The target is a pectinesterase inhibitor domain-containing protein from rosids.

Target sequence, possibly a single domain: MATTVLKNATDNLNYIEGLIKQTPDPQQERALADCAELYIPVVKYVLPQAIEALSRGHYGFAKYNIADVGKQADNCEKGFSGSSAKSPLTDRNKLVRNLSDIVVAIINVLVKG

Starting antibody Fv: VH: QVQLVQSGAEVKKPGSSVKVSCKASGGSIIDISISWVRQAPGQGLEWMGWIIPYFDSTNYAQKFQGRVIITADESSNTAYMELNSLKSEDTAVYYCAKRGSPSGGGGSPESPDGFDIWGQGTMVTVSS VL: DIVLTQTPLSLPVSLGDQASISCRSSQSLLDSNGNNYLHWYLQKPGQSPKLLIYKASNRFSGVPDRFSGSGSGTDFTLKISRVEAEDLGVYFCSQTFDLKNITFGAGTKLELK

Folding the sequences together gives this model.
């Protein structure tokens, strides 16, 4: 499940790259650039470290990092709230948030027994 | 905290090219956006372009389109700016600079957008 | 291109004076959520520029509270309540409203009279 979060976060980065090249709207371009800066550490460091931690049974560390992924997806989406144009990432951000929440819930069940 | 350290001063002839390096430390170059800004002696600041190294995606100011090439290399943790067909008016200090990162929290991401970290500058002199 | 016009170009002061520097934009830098994408930098002799104020009124980390920014849309002001020797240098405004074409004002030299 954590590798599914990583795949979707990576897909979102690739999608953001395409949109930045195409959008003429400065407010949209800014929000997309901000989202790239939020998702890059998630894909490069946060999720790989969480996946490593899960493989070693370090569930507290993994849970903290995966919850952070959900927060970054929310922060990306919130960056569009001041734009006159609709967020192009709403469904993609929701999916990353929801998958992150599912993984956190699974970890909570594993820890409690 | 990322630090940016640039290559040393260069003296070039008109018609030649220069390639200035900007090495990141304390962080990875692919995690940030890098701009190049120049300043002719006694003059103001002039933005040349930027790169998002993770995407290898660039934008150039219209004035430099066709003469400037901005690249980044993850393995050396270094960004580069190459300026071609040099003229005497290209004599300037060339800076690399990082765009401010979004700040986290319970709300929307907050980016300073300003250049929060600058390299020390590289003097390029173009003379015959 | 968004043109930024700074006034004055030279500002002679005595230590302890108040100082005020204006930056006027050829078009509005205000987005629909109330952010102004106008920033102020100080460049001391022989040094790189340093960020002072971002988004018109926010002091960057480590910047003394004697510096304040104000304004919105097209008209912006940087104020120094009590000039100290370390404040001498050239002040630049810059806009990032258009991330594909970032521009700077010509600069204002703050110098002892």
């Amino acid at each position: 499940m954590a590798t599914t979060v990583l795949k979707n976060a990576t897909d979102n980065l690739n999608y953001i790259e395409g949109l930045i090249k195409q959008t003429p709207d400065p407010q949209q371009e800014r929000a997309l650039a901000d989202c790239a800066e939020l998702y890059i550490p998630v894909v490069k460091y946060v999720l790989p470290q969480a996946i490593e931690a899960l493989s070693r049974g370090h569930y507290g560390f993994a849970k903290y990092n995966i919850a952070d992924v959900g927060k970054q997806a929310d922060n990306c989406e919130k960056g569009f709230s001041g734009s006159s144009a609709k967020s192009p990432l709403t469904d993609r951000n929701k999916l990353v948030r929801n998958l992150s929440d599912i993984v956190v819930a699974i970890i909570n069940v594993l820890v409690k027994g | 905290q990322v630090q940016l350290v640039q290559s040393g001063a260069e003296v070039k002839k008109p018609g030649s090219s220069v390639k200035v390096s900007c090495k990141a430390s304390g962080g990875s170059i692919i995690d940030i956006s890098i701009s190049w800004v120049r300043q002719a002696p006694g003059q103001g600041l002039e933005w040349m372009g930027w790169i998002i190294p993770y995407f290898d995606s660039t934008n150039y100011a219209q004035k430099f389109q066709g003469r400037v090439i901005i690249t980044a290399d993850e393995s050396s943790n270094t960004a580069y700016m190459e300026l071609n067909s040099l003229k005497s008016e290209d004599t300037a200090v060339y800076y690399c600079a990082k765009r401010g990162s979004p700040s986290g929290g319970g709300g929307s991401p907050e980016s300073p957008d300003g250049f929060d970290i600058w390299g020390q500058g590289t003097m390029v002199t173009v003379s015959s | 291109d968004i043109v930024l016009t700074q006034t004055p170009l030279s500002l002679p002061v005595s230590l302890g004076d108040q100082a005020s520097i204006s930056c006027r934009s050829s078009q509005s830098l205000l987005d629909s959520n109330g952010n102004n994408y106008l920033h102020w930098y100080l460049q001391k002799p022989g040094q790189s520029p340093k960020l002072l104020i971002y988004k018109a009124s926010n002091r960057f980390s480590g910047v003394p509270d004697r510096f304040s920014g104000s304004g919105s849309g097209t008209d912006f002001t940087l104020k120094i309540s009590r000039v100290e020797a370390e404040d001498l240098g050239v002040y630049f405004c810059s806009q990032t409203f258009d991330l594909k074409n970032i521009t700077f004002g010509a600069g204002t030299k703050l110098e002892l009279k």

All structures and binding outcomes described here are computed, and none has been measured.

## Mutant 1: H:Arg99 and L:Tyr37

H:R99M/L:Y37W is predicted to impair binding (H: and L: mark the antibody's heavy and light chains, each numbered sequentially; unprefixed residues are the target's). In the parent, the best design so far, H:Arg99 of CDR-H3 forms salt bridges with Asp34 and Glu37 despite lying near the like-charged Arg30, against which L:Tyr37 of CDR-L1 packs. Methionine cannot make those bridges, and tryptophan needs more room than tyrosine. The mutant cannot be placed reliably on the target, and either replacement could be responsible.

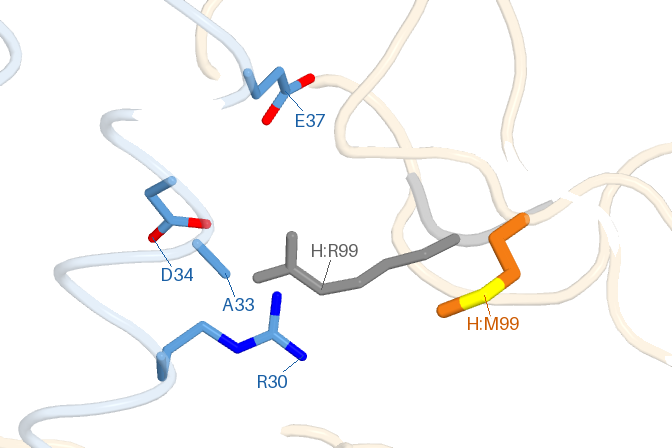
H:R99M beside Arg30, Ala33, Asp34 and Glu37, with the old side chain in gray, the new one in orange and target residues in blue. The close-ups each come from a single predicted structure, whose polar contacts are dashed; some don't hold up in repeat predictions, and the text doesn't count them.

## Mutant 2: H:Ser103 and L:Asn101

Predicted affinity is higher with H:S103Y/L:N101S, which becomes the parent. Neither original residue touches the target consistently. The new tyrosine in CDR-H3 just reaches Leu38, while the serine in CDR-L3 still has no steady partner. So faint a contact does not by itself explain the gain.

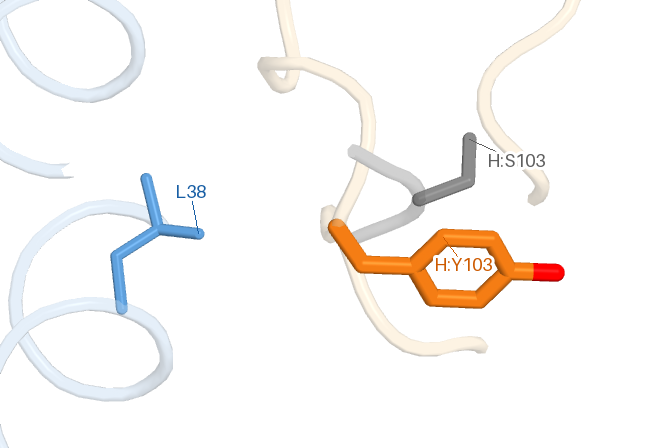
H:S103Y near Leu38.

## Mutant 3: H:Ser101 and H:Gly106

H:S101E/H:G106D is predicted to destabilize the complex severely. In the parent's CDR-H3, H:Ser101 grazes Glu37 and H:Gly106 makes no lasting contact. The mutant has no dependable binding pose. Its two added carboxylates may be repelled by the acidic patch of Asp34 and Glu37.

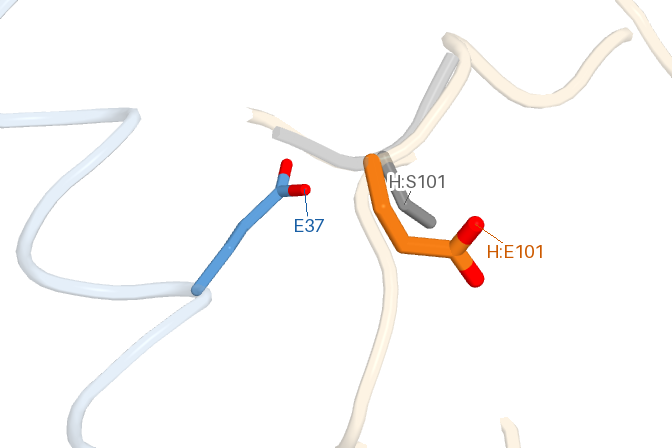
H:S101E next to Glu37.

## Mutant 4: H:Gly105 and L:Tyr37

H:G105S/L:Y37R is expected to hurt considerably. H:Gly105 only brushes Asn75, whereas L:Tyr37 rests on Arg30, so the arginine introduces a positive charge beside another. Repulsion is plausible, but the mutant's placement is uncertain and the loss of a flexible CDR-H3 glycine could also matter.

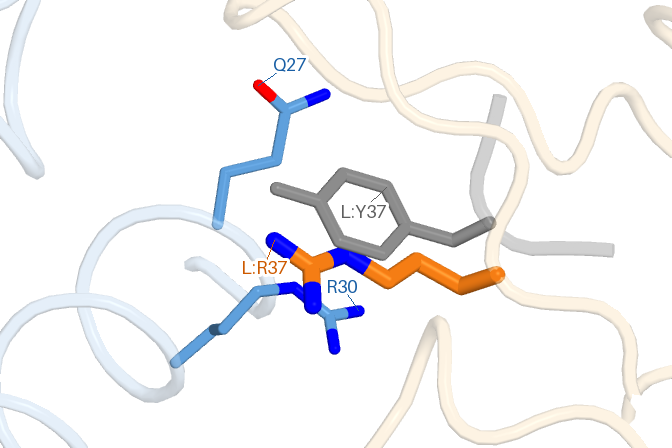
L:Y37R with Gln27 and Arg30.

## Mutant 5: H:Gly106 and L:Asp98

With H:G106A/L:D98Q, predicted affinity is essentially unchanged, and the parent is kept. The alanine gains glancing contacts with Asp34, Leu38, Asn75 and Lys78. In CDR-L3, the glutamine sits more loosely on Pro26 than the aspartate did, and elsewhere L:Asn33 leaves Gly82. These changes may be minor or may offset one another.

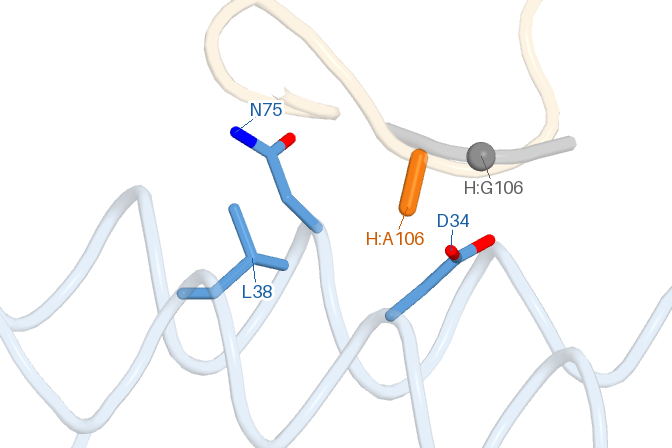
H:G106A among Asp34, Leu38 and Asn75.

## Mutant 6: H:Phe55

The single replacement H:F55Q is predicted to impair binding sharply. The phenylalanine in CDR-H2 lies against Leu13, Ile16, Glu17 and Ala36, a largely nonpolar helical surface. A flexible, polar glutamine is a poor substitute for a ring there, and no convincing pose emerges. The phenylalanine therefore appears to be a hydrophobic anchor.

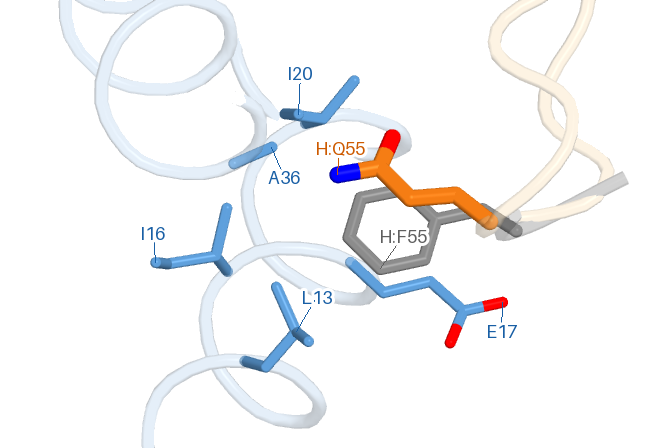
H:F55Q, with the mutant laid onto the parent's pose, beside Leu13, Ile16, Glu17, Ile20 and Ala36.

## Mutant 7: L:Phe97 and L:Leu99

L:F97Y/L:L99N is expected neither to help nor to hurt, so the parent stays. In CDR-L3, tyrosine preserves the phenylalanine's packing on Gln27 and its backbone hydrogen bonds to Gln27 and Arg30. Asparagine packs on Arg30 as leucine did.

Elsewhere, H:Asp113 loses its salt bridge to Arg30, H:Trp50 meets Glu29, and hydrogen bonds form from the H:Ser33 backbone to Glu37 and from L:Lys100 to the Thr23 backbone. Retention of the local contacts probably accounts for the tolerance.

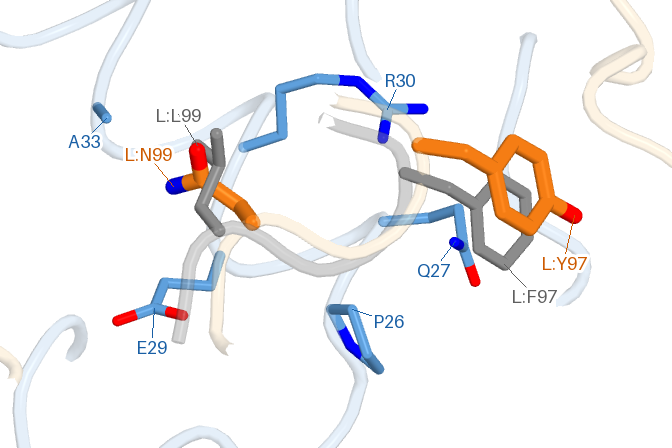
L:F97Y/L:L99N facing Pro26, Gln27, Glu29, Arg30 and Ala33.

## Mutant 8: L:Phe97 and L:Leu99 again

Predicted affinity is lower for L:F97L/L:L99T. Leucine keeps the backbone hydrogen bond to Arg30 but loses both contacts with Gln27. Threonine still packs on Arg30 and adds a hydrogen bond to Glu29. Together with the previous mutant, this suggests that L:97 benefits from an aromatic ring, although the threonine's effect is not separated.

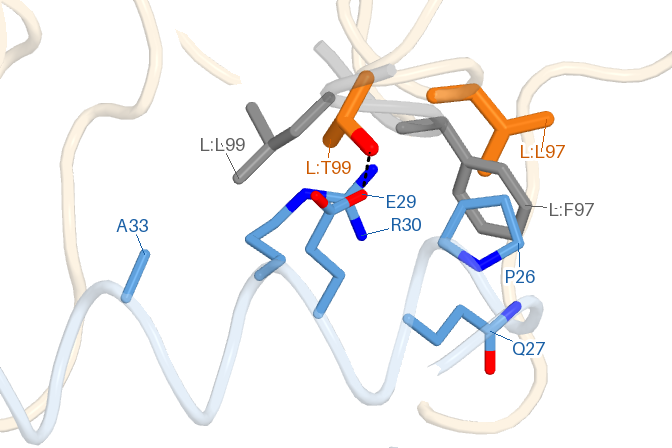
L:F97L/L:L99T facing Pro26, Gln27, Glu29, Arg30 and Ala33.

## Mutant 9: H:Ser33 and H:Ser57

H:S33I/H:S57T is predicted to stabilize the complex greatly and is carried forward. In CDR-H1, isoleucine exchanges the serine's hydrogen bond to Glu37 for packing against that residue. In CDR-H2, threonine turns a marginal contact with Lys21 into a close one. H:Ile52 also settles onto Ile20.

The H:Asp113 salt bridge and L:Thr96 backbone hydrogen bond to Arg30 are lost, as is the contact of L:Asn33 with Gly82. Glutamate and lysine both have nonpolar stems, and better packing around them may outweigh these losses, though the two replacements cannot be credited separately.

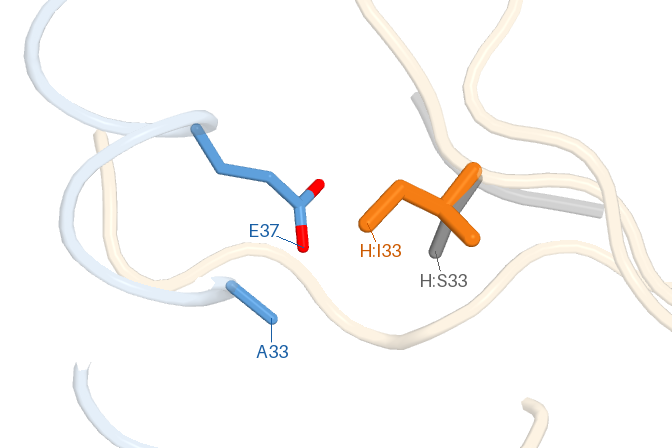
H:S33I beside Ala33 and Glu37.

## Mutant 10: H:Ile52 and H:Tyr54

Although chemically conservative, H:I52V/H:Y54F is expected to hurt substantially. Valine, one carbon shorter, no longer holds the CDR-H2 contact with Ile20, while phenylalanine packs on Leu13 and Ile40 just as tyrosine did. L:Lys100 also stops packing on Glu29. The gap at Ile20 is the more visible defect, but the missing hydroxyl may contribute.

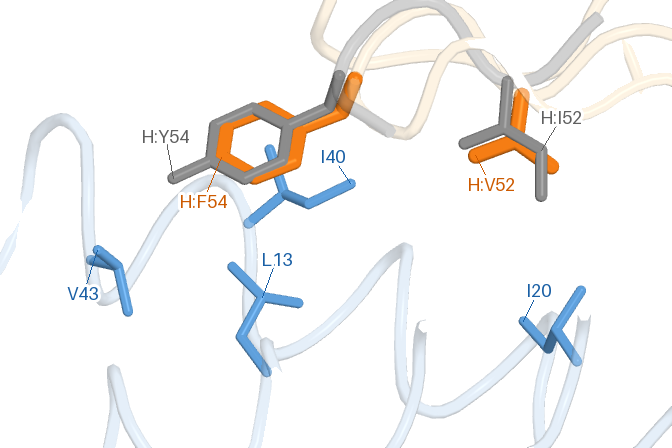
H:I52V/H:Y54F with Leu13, Ile20, Ile40 and Val43.

## Mutant 11: H:Pro102

Predicted affinity is much lower with H:P102Y. The proline in CDR-H3 nestles against Asp34, Glu37 and Leu38, whereas tyrosine keeps only a light touch on Leu38. The larger side chain apparently cannot occupy the spot that suits the compact proline ring.

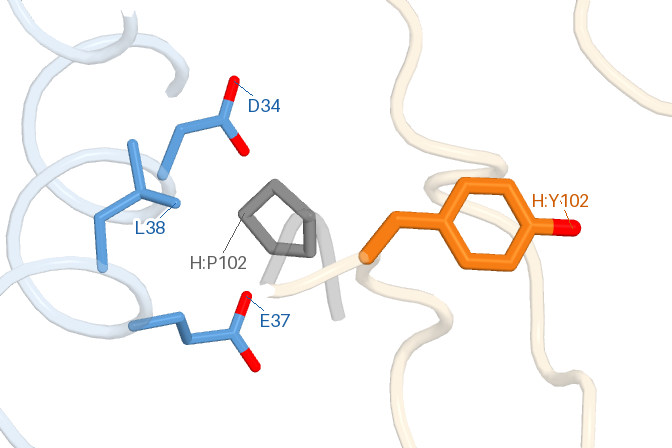
H:P102Y against Asp34, Glu37 and Leu38.

## Mutant 12: H:Ile33 and H:Tyr103

H:I33S/H:Y103S, which restores two starting residues, is predicted to impair binding markedly. In the current parent, H:Tyr103 packs on Leu38, Pro41 and Gln72 and hydrogen bonds to Asp68; serine does none of this. H:Ser33 regains its hydrogen bond to Glu37, but H:Ile52 leaves Ile20 and L:Ser32 no longer packs on Gly82.

H:Ser101 also bonds to Glu37 and H:Asp113 again pairs with Arg30, while H:Arg99 moves unfavorably close to that arginine. The added polar contacts seem unable to compensate for the lost packing.

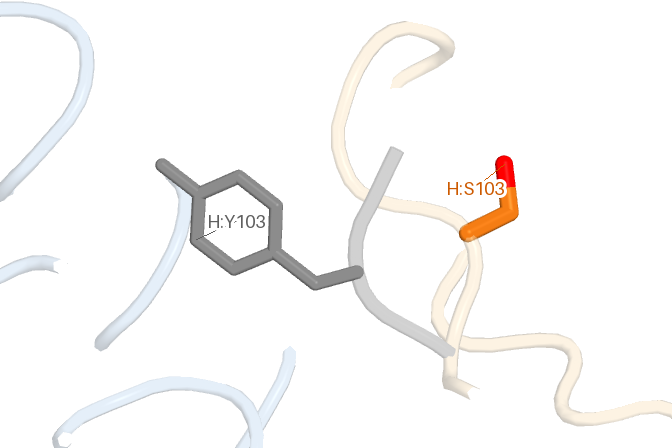
H:Y103S, with the parent laid onto the mutant's pose and no target residue near enough to be drawn.

## Mutant 13: H:Pro102 again

H:P102G is predicted to destabilize the complex strongly. Glycine keeps none of the proline's contacts with Asp34, Glu37 and Leu38, and the adjacent H:Tyr103 loses its hydrogen bond to Asp68. H:Asp113 and L:Thr96 return to Arg30, and L:Asn33 to Gly82, without making up the difference. Since both a larger and a smaller residue fare poorly, proline probably supplies a close fit and a constrained loop shape.

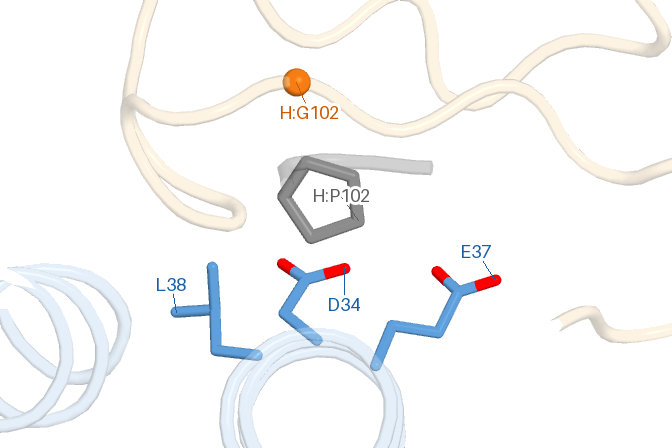
H:P102G against Asp34, Glu37 and Leu38.

## Mutant 14: H:Ile33 and L:Tyr37

A large drop in predicted affinity follows H:I33T/L:Y37A. Threonine hydrogen bonds to Glu37 where isoleucine packed, and alanine is too short to reach Arg30. Also lost are the packing of H:Ile52 on Ile20 and of H:Tyr103 on Leu38, and the salt bridge from H:Arg99 to Glu37.

CDR-L1 finds other contacts, with L:Asp31 packing on Arg30 and L:Asn33 bonding to Ser81 and the Gly79 backbone. New hydrogen bonds again appear to be poor compensation for packing, though either replacement may dominate.

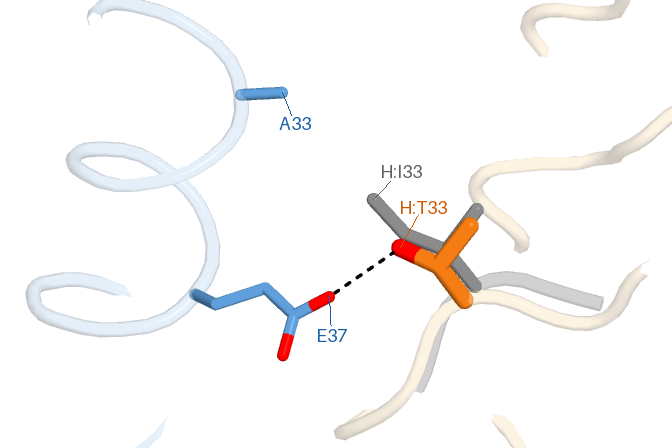
H:I33T beside Ala33 and Glu37.

## Mutant 15: L:Tyr37

On its own, L:Y37R is expected to hurt badly. Arginine still packs on Arg30 but sets two positive charges side by side. Around it, L:Asp31 packs on Arg30, L:Ser32 shifts its packing from Gly82 to Ser83, and L:Asn33 bonds to the Gly79 backbone. This isolates a replacement from mutant 4 and supports charge repulsion as one cause. The poor predictions for mutants carrying tryptophan or alanine suggest that size may matter too.

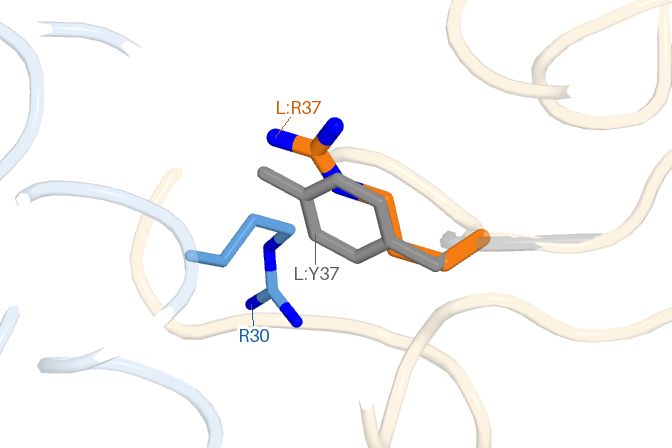
L:Y37R next to Arg30.

## Mutant 16: H:Ile30

H:I30T is predicted to improve binding and becomes the parent. The isoleucine in CDR-H1 merely packs on Lys44, whereas threonine forms a hydrogen bond with it. Threonine keeps the branched shape while offering a hydroxyl to the lysine's amino group, which is the likely source of the gain.

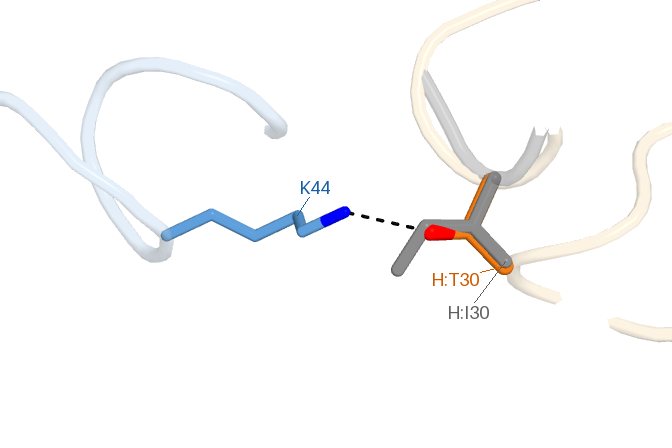
H:I30T next to Lys44.

## Mutant 17: H:Ile33 and H:Tyr103 again

Predicted affinity is far lower for H:I33K/H:Y103D. Lysine might have paired with Glu37, but it only skims that residue and Ala33. Aspartate loses all of the tyrosine's contacts and would be a poor partner for Asp68.

The salt bridges from H:Arg99 to Glu37 and from L:Asp31 to Arg30 disappear, H:Ile52 leaves Ile20, and H:Arg99 approaches Arg30. Gains are limited to H:Ser101 bonding to Glu37 and L:Asn33 packing on Ser81. As with the two serines, lost packing is a reasonable explanation.

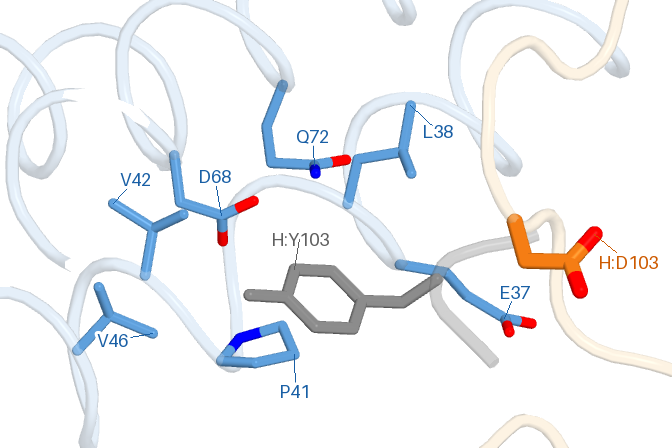
H:Y103D with Glu37, Leu38, Pro41, Val42, Val46, Asp68 and Gln72.

## The resulting design

The best design is mutant 16, which carries H:I30T/H:S33I/H:S57T/H:S103Y/L:N101S. Its interface is modelled with confidence, and its predicted affinity is far higher than that of the starting antibody.

Final sequence: VH: QVQLVQSGAEVKKPGSSVKVSCKASGGSITDIIISWVRQAPGQGLEWMGWIIPYFDTTNYAQKFQGRVIITADESSNTAYMELNSLKSEDTAVYYCAKRGSPYGGGGSPESPDGFDIWGQGTMVTVSS VL: DIVLTQTPLSLPVSLGDQASISCRSSQSLLDSNGNNYLHWYLQKPGQSPKLLIYKASNRFSGVPDRFSGSGSGTDFTLKISRVEAEDLGVYFCSQTFDLKSITFGAGTKLELK

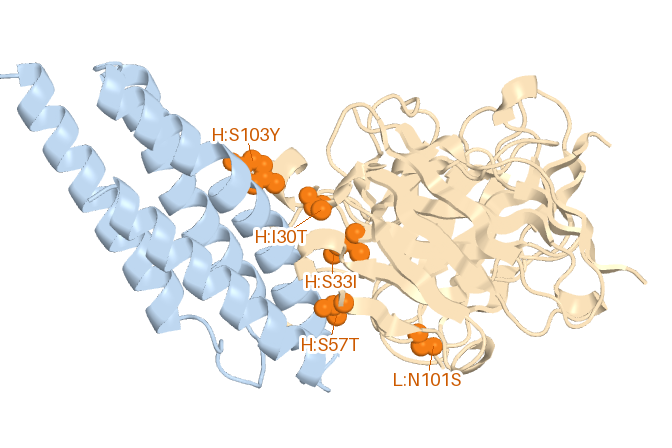
The whole final complex, with the target in pale blue, the antibody in pale orange and the side chains that differ from the start as orange spheres.

## What the target asks of a binder

The predictions favor close packing by the heavy chain along the target's helices. H:Phe55 and H:Tyr54 cover the nonpolar surface around Leu13, Ile16, Ala36 and Ile40, and H:Pro102 fits against Asp34, Glu37 and Leu38. Paired replacements also point to isoleucine at H:33 and H:52, threonine at H:57, and tyrosine at H:103, reaching Pro41, Gln72 and Asp68.

Polar groups are favored where they have a suitable partner: a hydroxyl at H:30 for Lys44 and, less certainly, a positive charge at H:99 for Asp34 and Glu37. On the light chain, the models prefer tyrosine at L:37 against Arg30 and probably an aromatic residue at L:97, while L:98 and L:99 seem more permissive.

The predictions argue against a positive charge at L:37, added acidic residues in CDR-H3, glutamine in place of H:Phe55, and a bulkier or more flexible residue at H:102. They also disfavor giving up the packing at H:33 for a hydrogen bond to Glu37.